# Design review: a nanobody against a bacterial antitoxin

A phenylalanine on one of the target's helices is the most distinctive residue of this site, offering an aromatic surface among charged and polar neighbours. The target is a bacterial antitoxin, possibly a single domain of it, and the binder is a nanobody. All structures and binding outcomes here are computed, and none has been checked by experiment.

Target sequence: MAPGQGVKPMKWIEADPEHLGGKPRVTGTRISIAFLLESLGAGMTIPEIVGAYATLTEEAVRGALEELAHSKELAASG

Starting nanobody: QVQLQESGGGLVQAGGSLRLSCAASGNADGLGRFGWYRQAPGKERELVASILFYTHTRYADSVKGRFTISRDNAKNTVYLQMNSLKPEDTAVYYCAAADVSSSKPRFRRPSGYDYWGQGTQVTVSS

Here is the predicted structure of the unmutated complex.
Amino acid sequence: MAPGQGVKPMKWIEADPEHLGGKPRVTGTRISIAFLLESLGAGMTIPEIVGAYATLTEEAVRGALEELAHSKELAASG
Amino acid sequence: QVQLQESGGGLVQAGGSLRLSCAASGNADGLGRFGWYRQAPGKERELVASILFYTHTRYADSVKGRFTISRDNAKNTVYLQMNSLKPEDTAVYYCAAADVSSSKPRFRRPSGYDYWGQGTQVTVSS
Repeated sequence: MAPGQGVKPMKWIEADPEHLGGKPRVTGTRISIAFLLESLGAGMTIPEIVGAYATLTEEAVRGALEELAHSKELAASG
Repeated sequence: QVQLQESGGGLVQAGGSLRLSCAASGNADGLGRFGWYRQAPGKERELVASILFYTHTRYADSVKGRFTISRDNAKNTVYLQMNSLKPEDTAVYYCAAADVSSSKPRFRRPSGYDYWGQGTQVTVSS
């Protein structure tokens, strides 16, 4: 899928329609955004999540959350 | 390509203990969550305990203080230590797991798990 087609550019969230059904994941990892959010909702802290999965960084997790929050606000105002 | 195999079930007297094991094999390196569920005849499958990654645990109210879930850091093996067993604990116990890539994790619902074992019977006699 060409960059930018129907999707806003995101640094920390990646969705590839040809893999995993296009479901979003943290860039450069196999961790789905859904799994990340459910882990946080279960009460895990960001350091705990990062410590459990070597390919994550706090920067990536916090960046993904900021990008989700921006997208949510835009969708809600539309 | 992930298989879950439970072991450690059996017949035990009330007040006794059992330790269940759930061994994950195949391409299991991405499993981020395990759960133990149980199902008594004629009842819905219910969550007993879950562990997220290696340390974040959750328990059904009916088993708090009696059961402990844990996960071996070096192996994809999860345990359920069951102490002070009661006849009400009689059920088939199932191990379940979800991959960190799952698009539908629901930590409190069976539908949020990608893989299930065949189950192991626990029977607690009075």

Numbering runs sequentially along each chain and follows no antibody scheme. The phenylalanine is target Phe35, which all three binding loops (CDR1, CDR2 and CDR3) touch at the start. Each trial changes the template, meaning the best binder so far.

## Trial 1: Position 101

Ser101 to His replaces a CDR3 serine that hydrogen-bonds to target Arg30 and rests against it. Introducing this change is predicted to lower binding sharply. No reliable bound structure emerges, so the contacts cannot show why histidine is so costly.

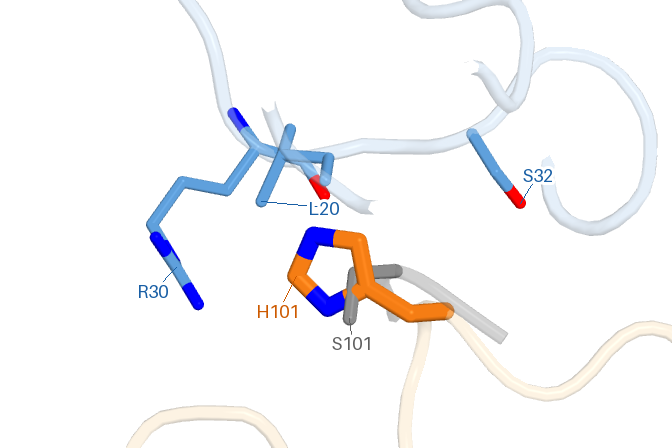
Ser101 to His, with the old side chain gray, the new one orange, and target Leu20, Arg30 and Ser32 blue. Each close-up shows one of several predicted models, with close polar atoms joined by dashes; only those that persist from model to model count as bonds in the text.

## Trial 2: Positions 53, 99, 100 and 103

The changes are Phe53 to Ala, Asp99 to Leu, Val100 to Gly and Ser103 to Arg. In CDR2, Phe53 covers target Phe35, Met44 and Ala52. In CDR3, Asp99 forms a salt bridge with target Arg30, and Ser103 hydrogen-bonds to target Lys23. Val100 sits against target Ile31, Phe35 and Tyr53, pairing backbones with Ser32.

Together they leave a much weaker predicted binder, with no dependable placement. Removing hydrophobic bulk and a charge pair at once probably leaves too little to anchor it.

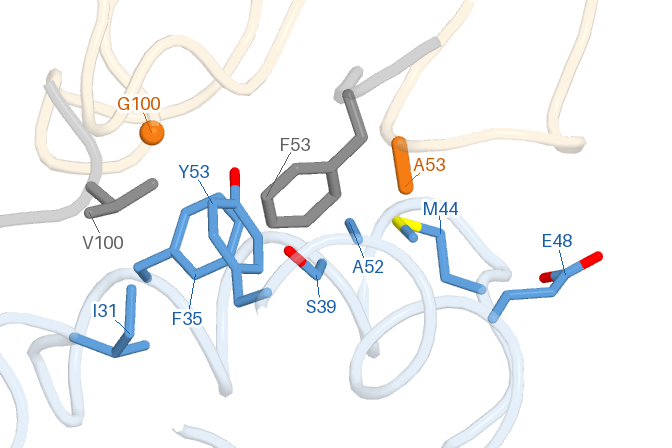
Phe53 to Ala and Val100 to Gly, near target Ile31, Phe35, Met44 and Tyr53.

## Trial 3: Positions 53, 55, 98 and 108

This trial combines Phe53 to Gly, Thr55 to Ser, Ala98 to Ile and Arg108 to Tyr. Phe53 lies on target Phe35, Met44 and Ala52, Ala98 grazes Phe35, and the others make no lasting contact. The resulting sequence is predicted to bind more tightly and becomes the template.

Ile98 now presses on target Phe35, and the backbones of binder Gly32 and Gly53 hydrogen-bond to target Tyr53. Binder Tyr54 meets target Ala52, Tyr108 brushes target Ala42, and Ser55 stays clear. Losing the ring may let the backbone approach while isoleucine takes over nonpolar packing, but no single change can be credited.

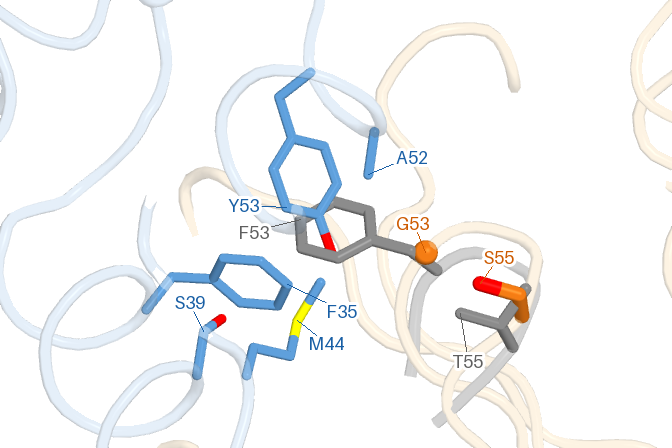
Phe53 to Gly and Thr55 to Ser, near target Phe35, Met44, Ala52 and Tyr53.

## Trial 4: Position 52

Leu52 to Ile reshapes a CDR2 side chain that touches target Phe35, Ser39 and Met44. For this variant, the modelled interface binds about the same, and the template stays. Isoleucine keeps only Met44, suggesting that leucine's other contacts are dispensable.

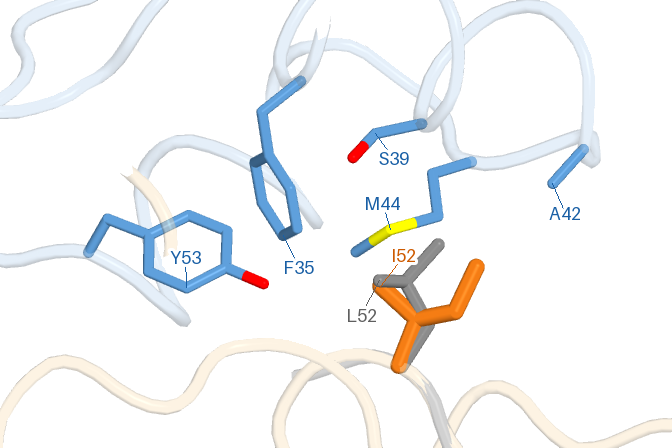
Leu52 to Ile, beside target Phe35, Ser39 and Met44.

## Trial 5: Positions 53 and 99

Gly53 to Pro and Asp99 to Lys alter the residues bonded to target Tyr53 and Arg30, respectively. Grafting them onto the template greatly loosens its predicted grip, and no trustworthy complex forms. Proline restricts the backbone and lacks an amide hydrogen, while lysine would face a like charge; either could be responsible.

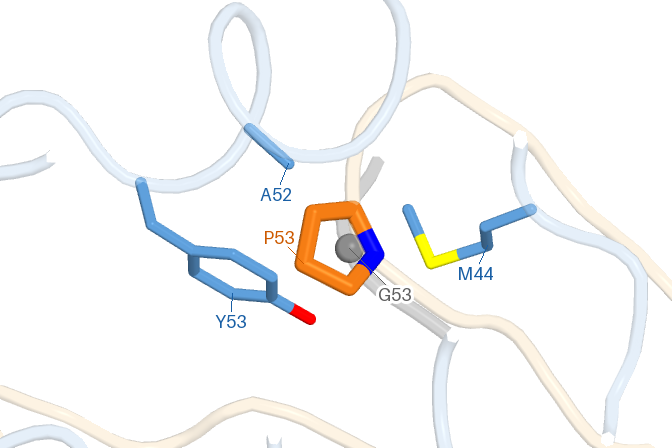
Gly53 to Pro, laid onto the template's pose beside target Met44, Ala52 and Tyr53.

## Trial 6: Positions 100 and 105

Val100 to Asp and Pro105 to Ser both fall in CDR3. The valine contacts target Ile31, Ser32, Phe35 and Tyr53, and the proline rests on target Ala34 and Glu38. Introducing the pair is expected to lower binding severely. The binder's placement becomes uncertain, plausibly because burying a charge is costly and the loop loses proline's stiffness.

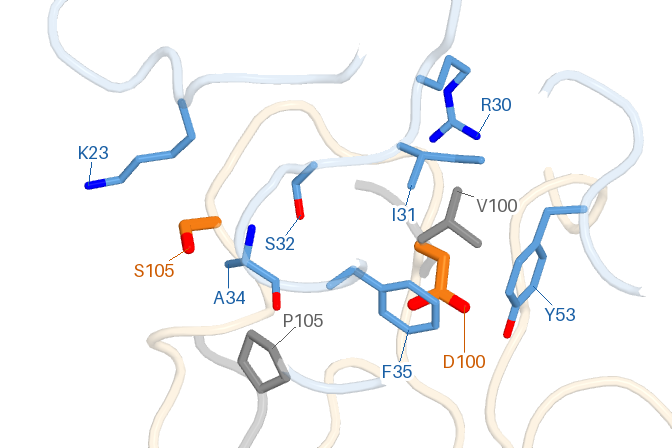
Val100 to Asp and Pro105 to Ser, laid onto the template's pose near target Ile31, Ala34 and Phe35.

## Trial 7: Positions 30, 56, 101 and 106

The changes are Gly30 to Trp, His56 to Ser, Ser101 to Tyr and Arg106 to His. Binder Gly30 grazes target Arg30, to which Ser101 hydrogen-bonds. His56 lies on target Gly43 and Met44, and Arg106 skims target Glu38. The set leaves a weaker predicted binder.

Trp30, Val100 and Tyr101 all lean on target Arg30, and Tyr101 also reaches target Leu20 and Arg25, but serine's hydrogen bond is gone. Ser56 only brushes Met44, and His106 still skims Glu38. The added packing apparently fails to repay the losses.

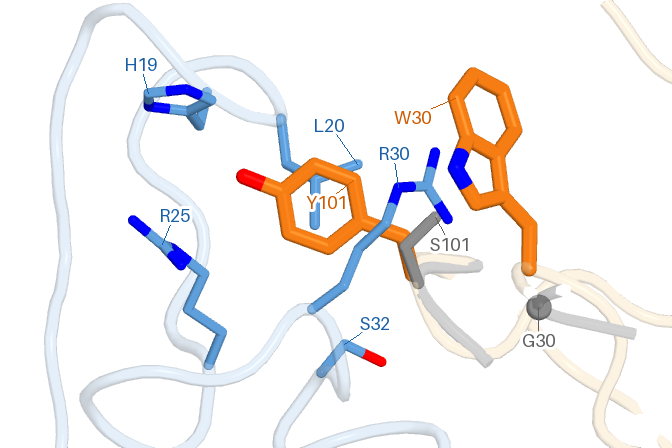
Ser101 to Tyr and Gly30 to Trp, near target Leu20, Arg25 and Arg30.

## Trial 8: Position 102

Ser102 to Gly trims a CDR3 residue whose backbone hydrogen-bonds to target Ser32. The glycine sequence is predicted to bind far more loosely, with no settled binding mode. Glycine could make the same bond, so the likelier cause is a loop too flexible to hold it in place.

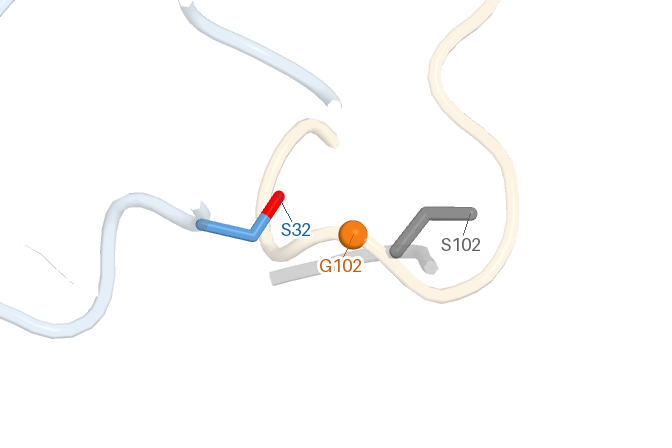
Ser102 to Gly, beside target Ser32.

## Trial 9: Positions 98, 99, 101 and 103

Ile98 to Arg, Asp99 to Glu, Ser101 to Asn and Ser103 to Trp come together. Ile98 touches target Phe35, Asp99 and Ser101 hold target Arg30, and Ser103 meets target Lys23. For this variant, the computed interface binds far worse. No credible structure is available to assign blame, though a charged arginine seems a poor substitute for isoleucine's nonpolar packing.

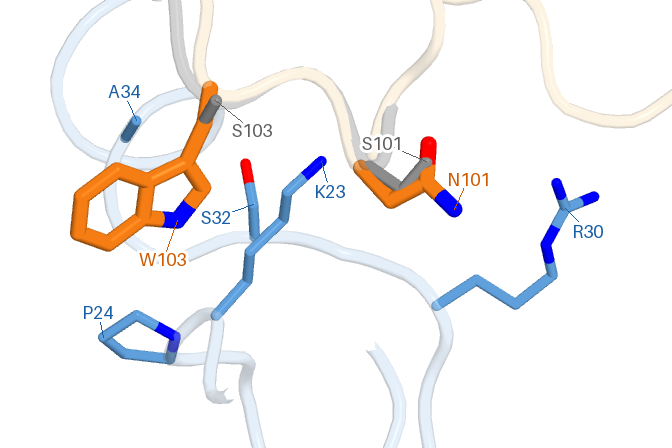
Ser103 to Trp and Ser101 to Asn, near target Lys23, Arg30 and Ser32.

## Trial 10: Positions 52 and 103

Leu52 to Ile is paired with Ser103 to His. The leucine contacts target Phe35, Ser39 and Met44, and the serine contacts target Lys23. Grafting both onto the template improves its predicted grip, and both are carried forward.

Ile52 keeps Met44 and His103 lies against Lys23. Binder Arg33 settles on target Phe35, while Tyr54 eases off target Ala52. Since Ile52 alone is neutral, histidine appears to make the difference, by itself or jointly, perhaps by giving the lysine's long chain a broader surface.

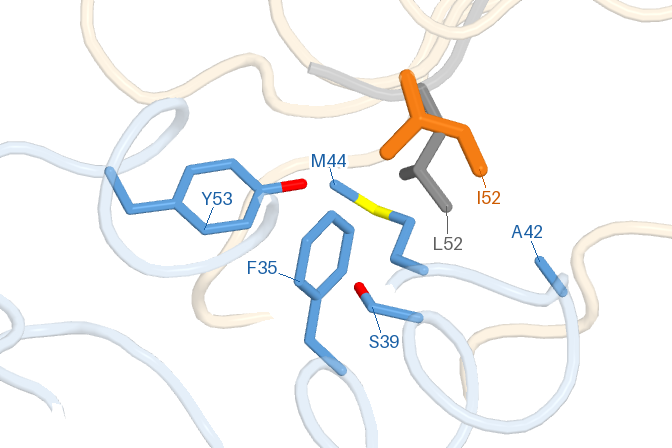
Leu52 to Ile, near target Phe35, Ser39, Ala42 and Met44.

## Trial 11: Positions 52, 99, 101 and 102

The changes are Ile52 to Phe, Asp99 to Tyr, Ser101 to Leu and Ser102 to Trp. On the target, Ile52 touches Met44, Asp99 and Ser101 bond to Arg30, Ser101 also meets Leu20, and Ser102 bonds to Ser32. Introducing them is predicted to lower binding drastically. No convincing complex results, probably because bulky groups displace the small polar ones around the arginine.

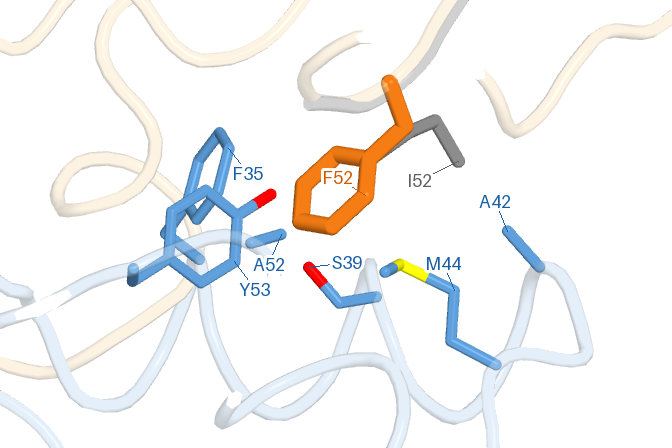
Ile52 to Phe, laid onto the template's pose near target Phe35, Ser39 and Met44.

## Trial 12: Positions 101, 105, 107 and 108

This trial makes Ser101 to Asp, Pro105 to Leu, Phe107 to Gly and Tyr108 to Glu. Ser101 contacts target Leu20 and Arg30. The others line the target helix: Pro105 on Ala34, Phe35 and Glu38, Phe107 on Phe35, Glu38, Ser39 and Ala42, and Tyr108 on Ala42. The changes leave a far weaker predicted binder.

Asp101 and binder Arg33 gain salt bridges to target Arg30 and Glu38, and Leu105 keeps proline's partners. However, Gly107 retains only a backbone bond to Glu38, Glu108 disengages, and Arg33 leaves Phe35. New charge pairs seemingly cannot replace aromatic cover on the helix.

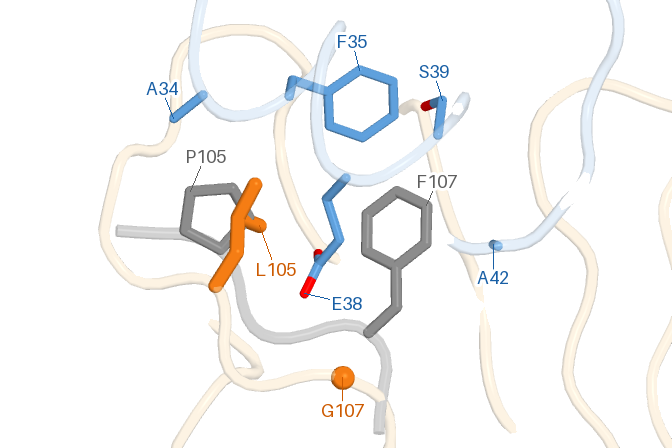
Pro105 to Leu and Phe107 to Gly, along target Ala34, Phe35, Glu38, Ser39 and Ala42.

## Trial 13: Position 33

Arg33 to Ala shortens a CDR1 side chain lying on target Phe35. The alanine sequence is predicted to bind more tightly and becomes the template.

Ala33 hardly reaches Phe35, but other binder residues gain: Gly53 hydrogen-bonds through its backbone to target Tyr53, His56 bonds to the backbone of target Ala42, and Val100 meets target Arg30. Removing a long charged group probably lets the neighbouring loops seat more closely.

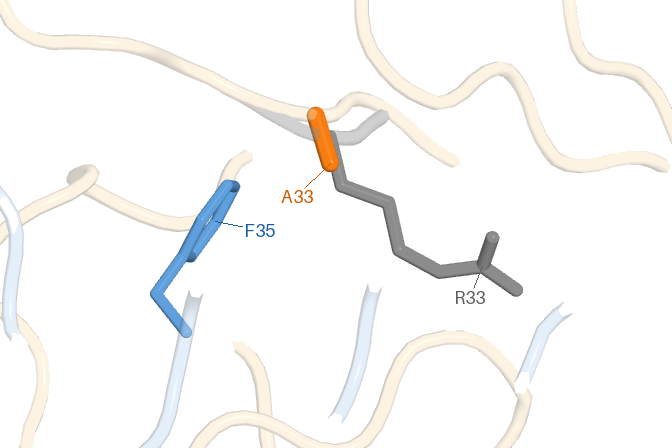
Arg33 to Ala, beside target Phe35.

## Trial 14: Position 30

Gly30 to Tyr adds a ring where CDR1 grazes target Arg30. For this variant, the modelled interface binds essentially no differently, so glycine stays. Tyr30 rests on the arginine while binder Ser101 loses its hold there, which looks like an even trade.

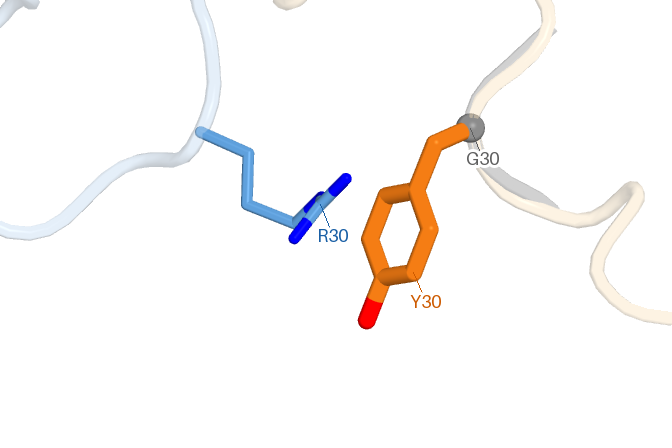
Gly30 to Tyr, beside target Arg30.

## Trial 15: Positions 53 and 105

Gly53 to Trp accompanies Pro105 to His. The glycine bonds to target Tyr53, and the proline sits on target Ala34, Phe35 and Glu38. Grafting these onto the template loosens its predicted grip greatly.

Trp53 lies against target Ala52 and Tyr53, His105 keeps proline's partners, and binder Ala33 and His56 gain packing. Yet the backbone bonds from binder positions 32 and 53 to Tyr53 vanish. The indole may hold the backbone away, although losing proline could also matter.

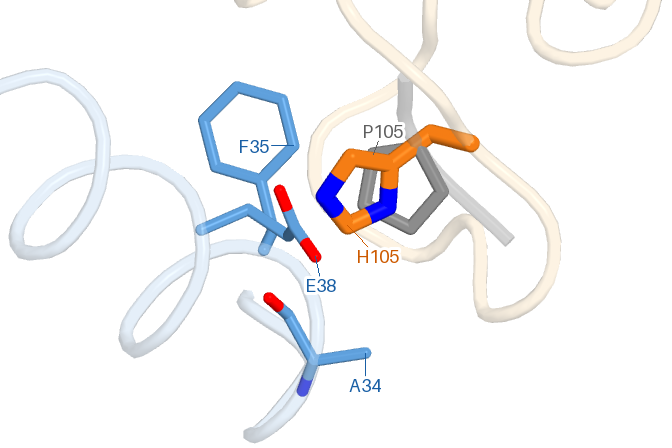
Pro105 to His, against target Ala34, Phe35 and Glu38.

## Trial 16: Positions 52 and 53

Ile52 to Val and Gly53 to Ile alter CDR2 neighbours that contact target Met44 and Tyr53, respectively. Introducing them is expected to lower binding.

Val52 keeps Met44, and Ile53 touches target Met44, Ala52 and Tyr53. The backbone bonds to Tyr53 again disappear, and binder Ser101 loses packing on target Arg30. This supports the inference that binder position 53 serves best without a side chain.

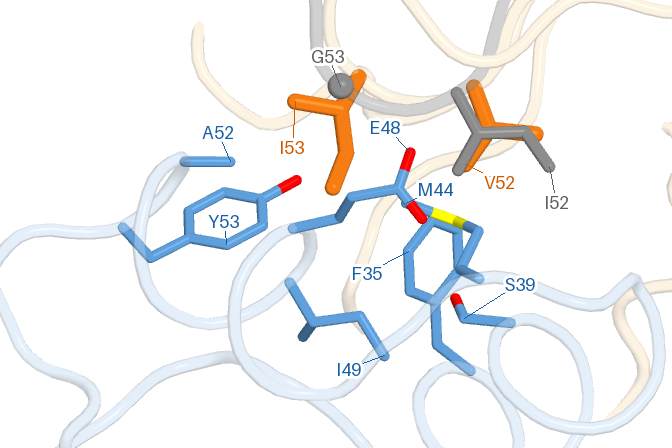
Gly53 to Ile and Ile52 to Val, near target Met44, Ala52 and Tyr53.

## Trial 17: Position 54

Tyr54 to Leu replaces a CDR2 ring in glancing contact with target Ala52. It leaves a roughly equally good predicted binder and is not carried forward. Leucine only skims target Gly51 and Ala52, suggesting that this edge position contributes little.

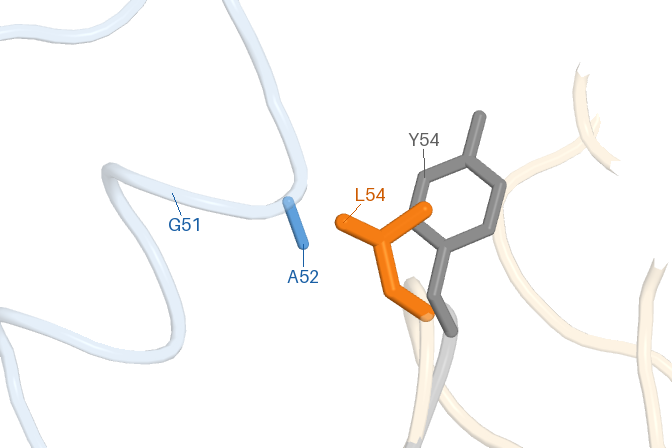
Tyr54 to Leu, beside target Gly51 and Ala52.

## Trial 18: Positions 33, 52, 54 and 98

The changes are Ala33 to Arg, Ile52 to Leu, Tyr54 to Leu and Ile98 to Val. On the target, Ala33 grazes Phe35, Ile98 presses on it, Ile52 meets Met44, and Tyr54 brushes Ala52. This sequence is predicted to bind much more loosely.

Arg33 forms a salt bridge with target Glu38, Leu52 regains Phe35 and Ser39, Val98 keeps Phe35, and Leu54 drifts clear. Meanwhile, Val100's packing and Ser101's hydrogen bond on target Arg30 are lost, and Pro105 leaves Phe35. Trial 13 makes the arginine a likely contributor, perhaps by shifting CDR3, but the other changes may share the cost.

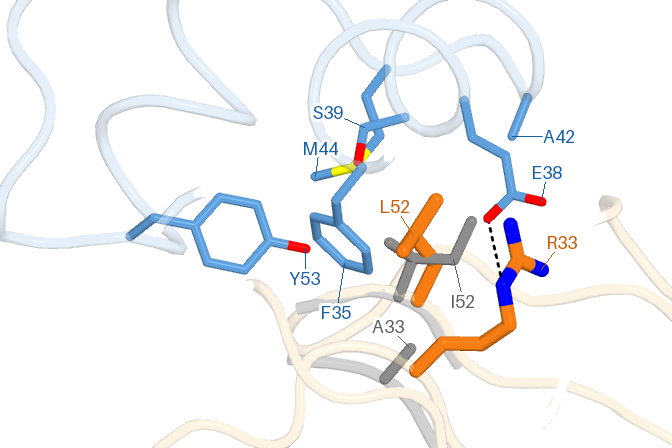
Ile52 to Leu and Ala33 to Arg, near target Phe35, Glu38, Ser39 and Met44.

## Trial 19: Positions 52, 53, 100 and 107

Ile52 to His, Gly53 to Val, Val100 to Trp and Phe107 to Val are combined. The first two positions contact target Met44 and Tyr53. Val100 nestles among target Arg30, Ile31, Ser32, Phe35 and Tyr53, and Phe107 lines the target helix. For this variant, the computed interface binds far worse and has no reliable geometry. Tryptophan may overfill valine's niche, though its effect is not isolated.

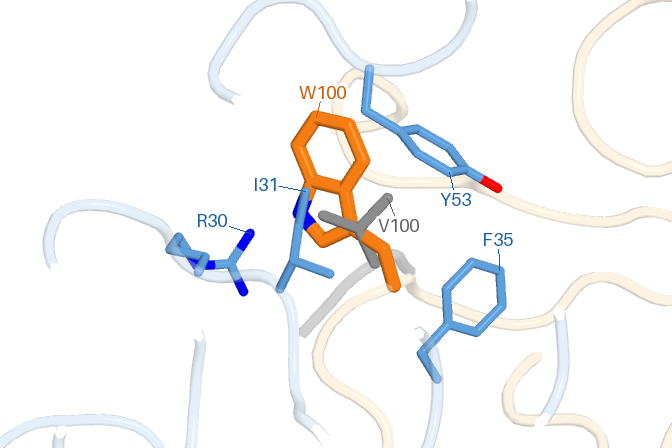
Val100 to Trp, among target Arg30, Ile31, Phe35 and Tyr53.

## The resulting design

The best design is the template from trial 13, which carries Arg33 to Ala, Leu52 to Ile, Phe53 to Gly, Thr55 to Ser, Ala98 to Ile, Ser103 to His and Arg108 to Tyr. Its interface is modelled with confidence, and it is predicted to bind far better than the starting nanobody.

Final sequence: QVQLQESGGGLVQAGGSLRLSCAASGNADGLGAFGWYRQAPGKERELVASIIGYSHTRYADSVKGRFTISRDNAKNTVYLQMNSLKPEDTAVYYCAAIDVSSHKPRFYRPSGYDYWGQGTQVTVSS

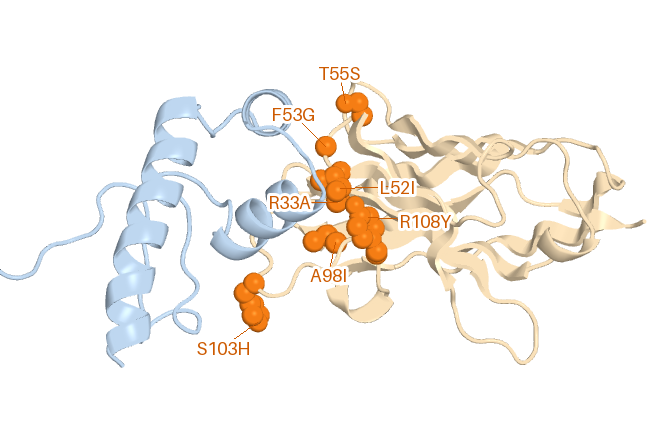
The final complex, with the target pale blue, the binder pale orange and side chains that differ from the start as orange spheres.

## What this target wants

The predictions favor a CDR3 with compact residues facing target Arg30 to Ser32: Asp99 for the salt bridge, Val100 for the hydrophobic niche and backbone pairing, and serines at 101 and 102. Histidine at 101 and glycine at 102 are each very costly alone. Every variant altering Asp99 or Val100 also fares far worse, though always alongside other changes.

Around target Phe35 and its helix, the favored design offers nonpolar and aromatic surfaces from Ile98, Pro105, Phe107 and Tyr108. It also places His103 against target Lys23, and an aliphatic residue at 52 together with His56 against target Met44. Elsewhere the predictions favor small residues, with alanine at binder position 33 and glycine at 53, apparently so that the backbone can reach target Tyr53.

They disfavor arginine at 33, side chains at 53, wholesale replacement of the polar residues facing target Arg30, and trading aromatic packing for salt bridges. Added contacts bring no predicted gain here when they displace existing hydrogen bonds to target Arg30 or Tyr53.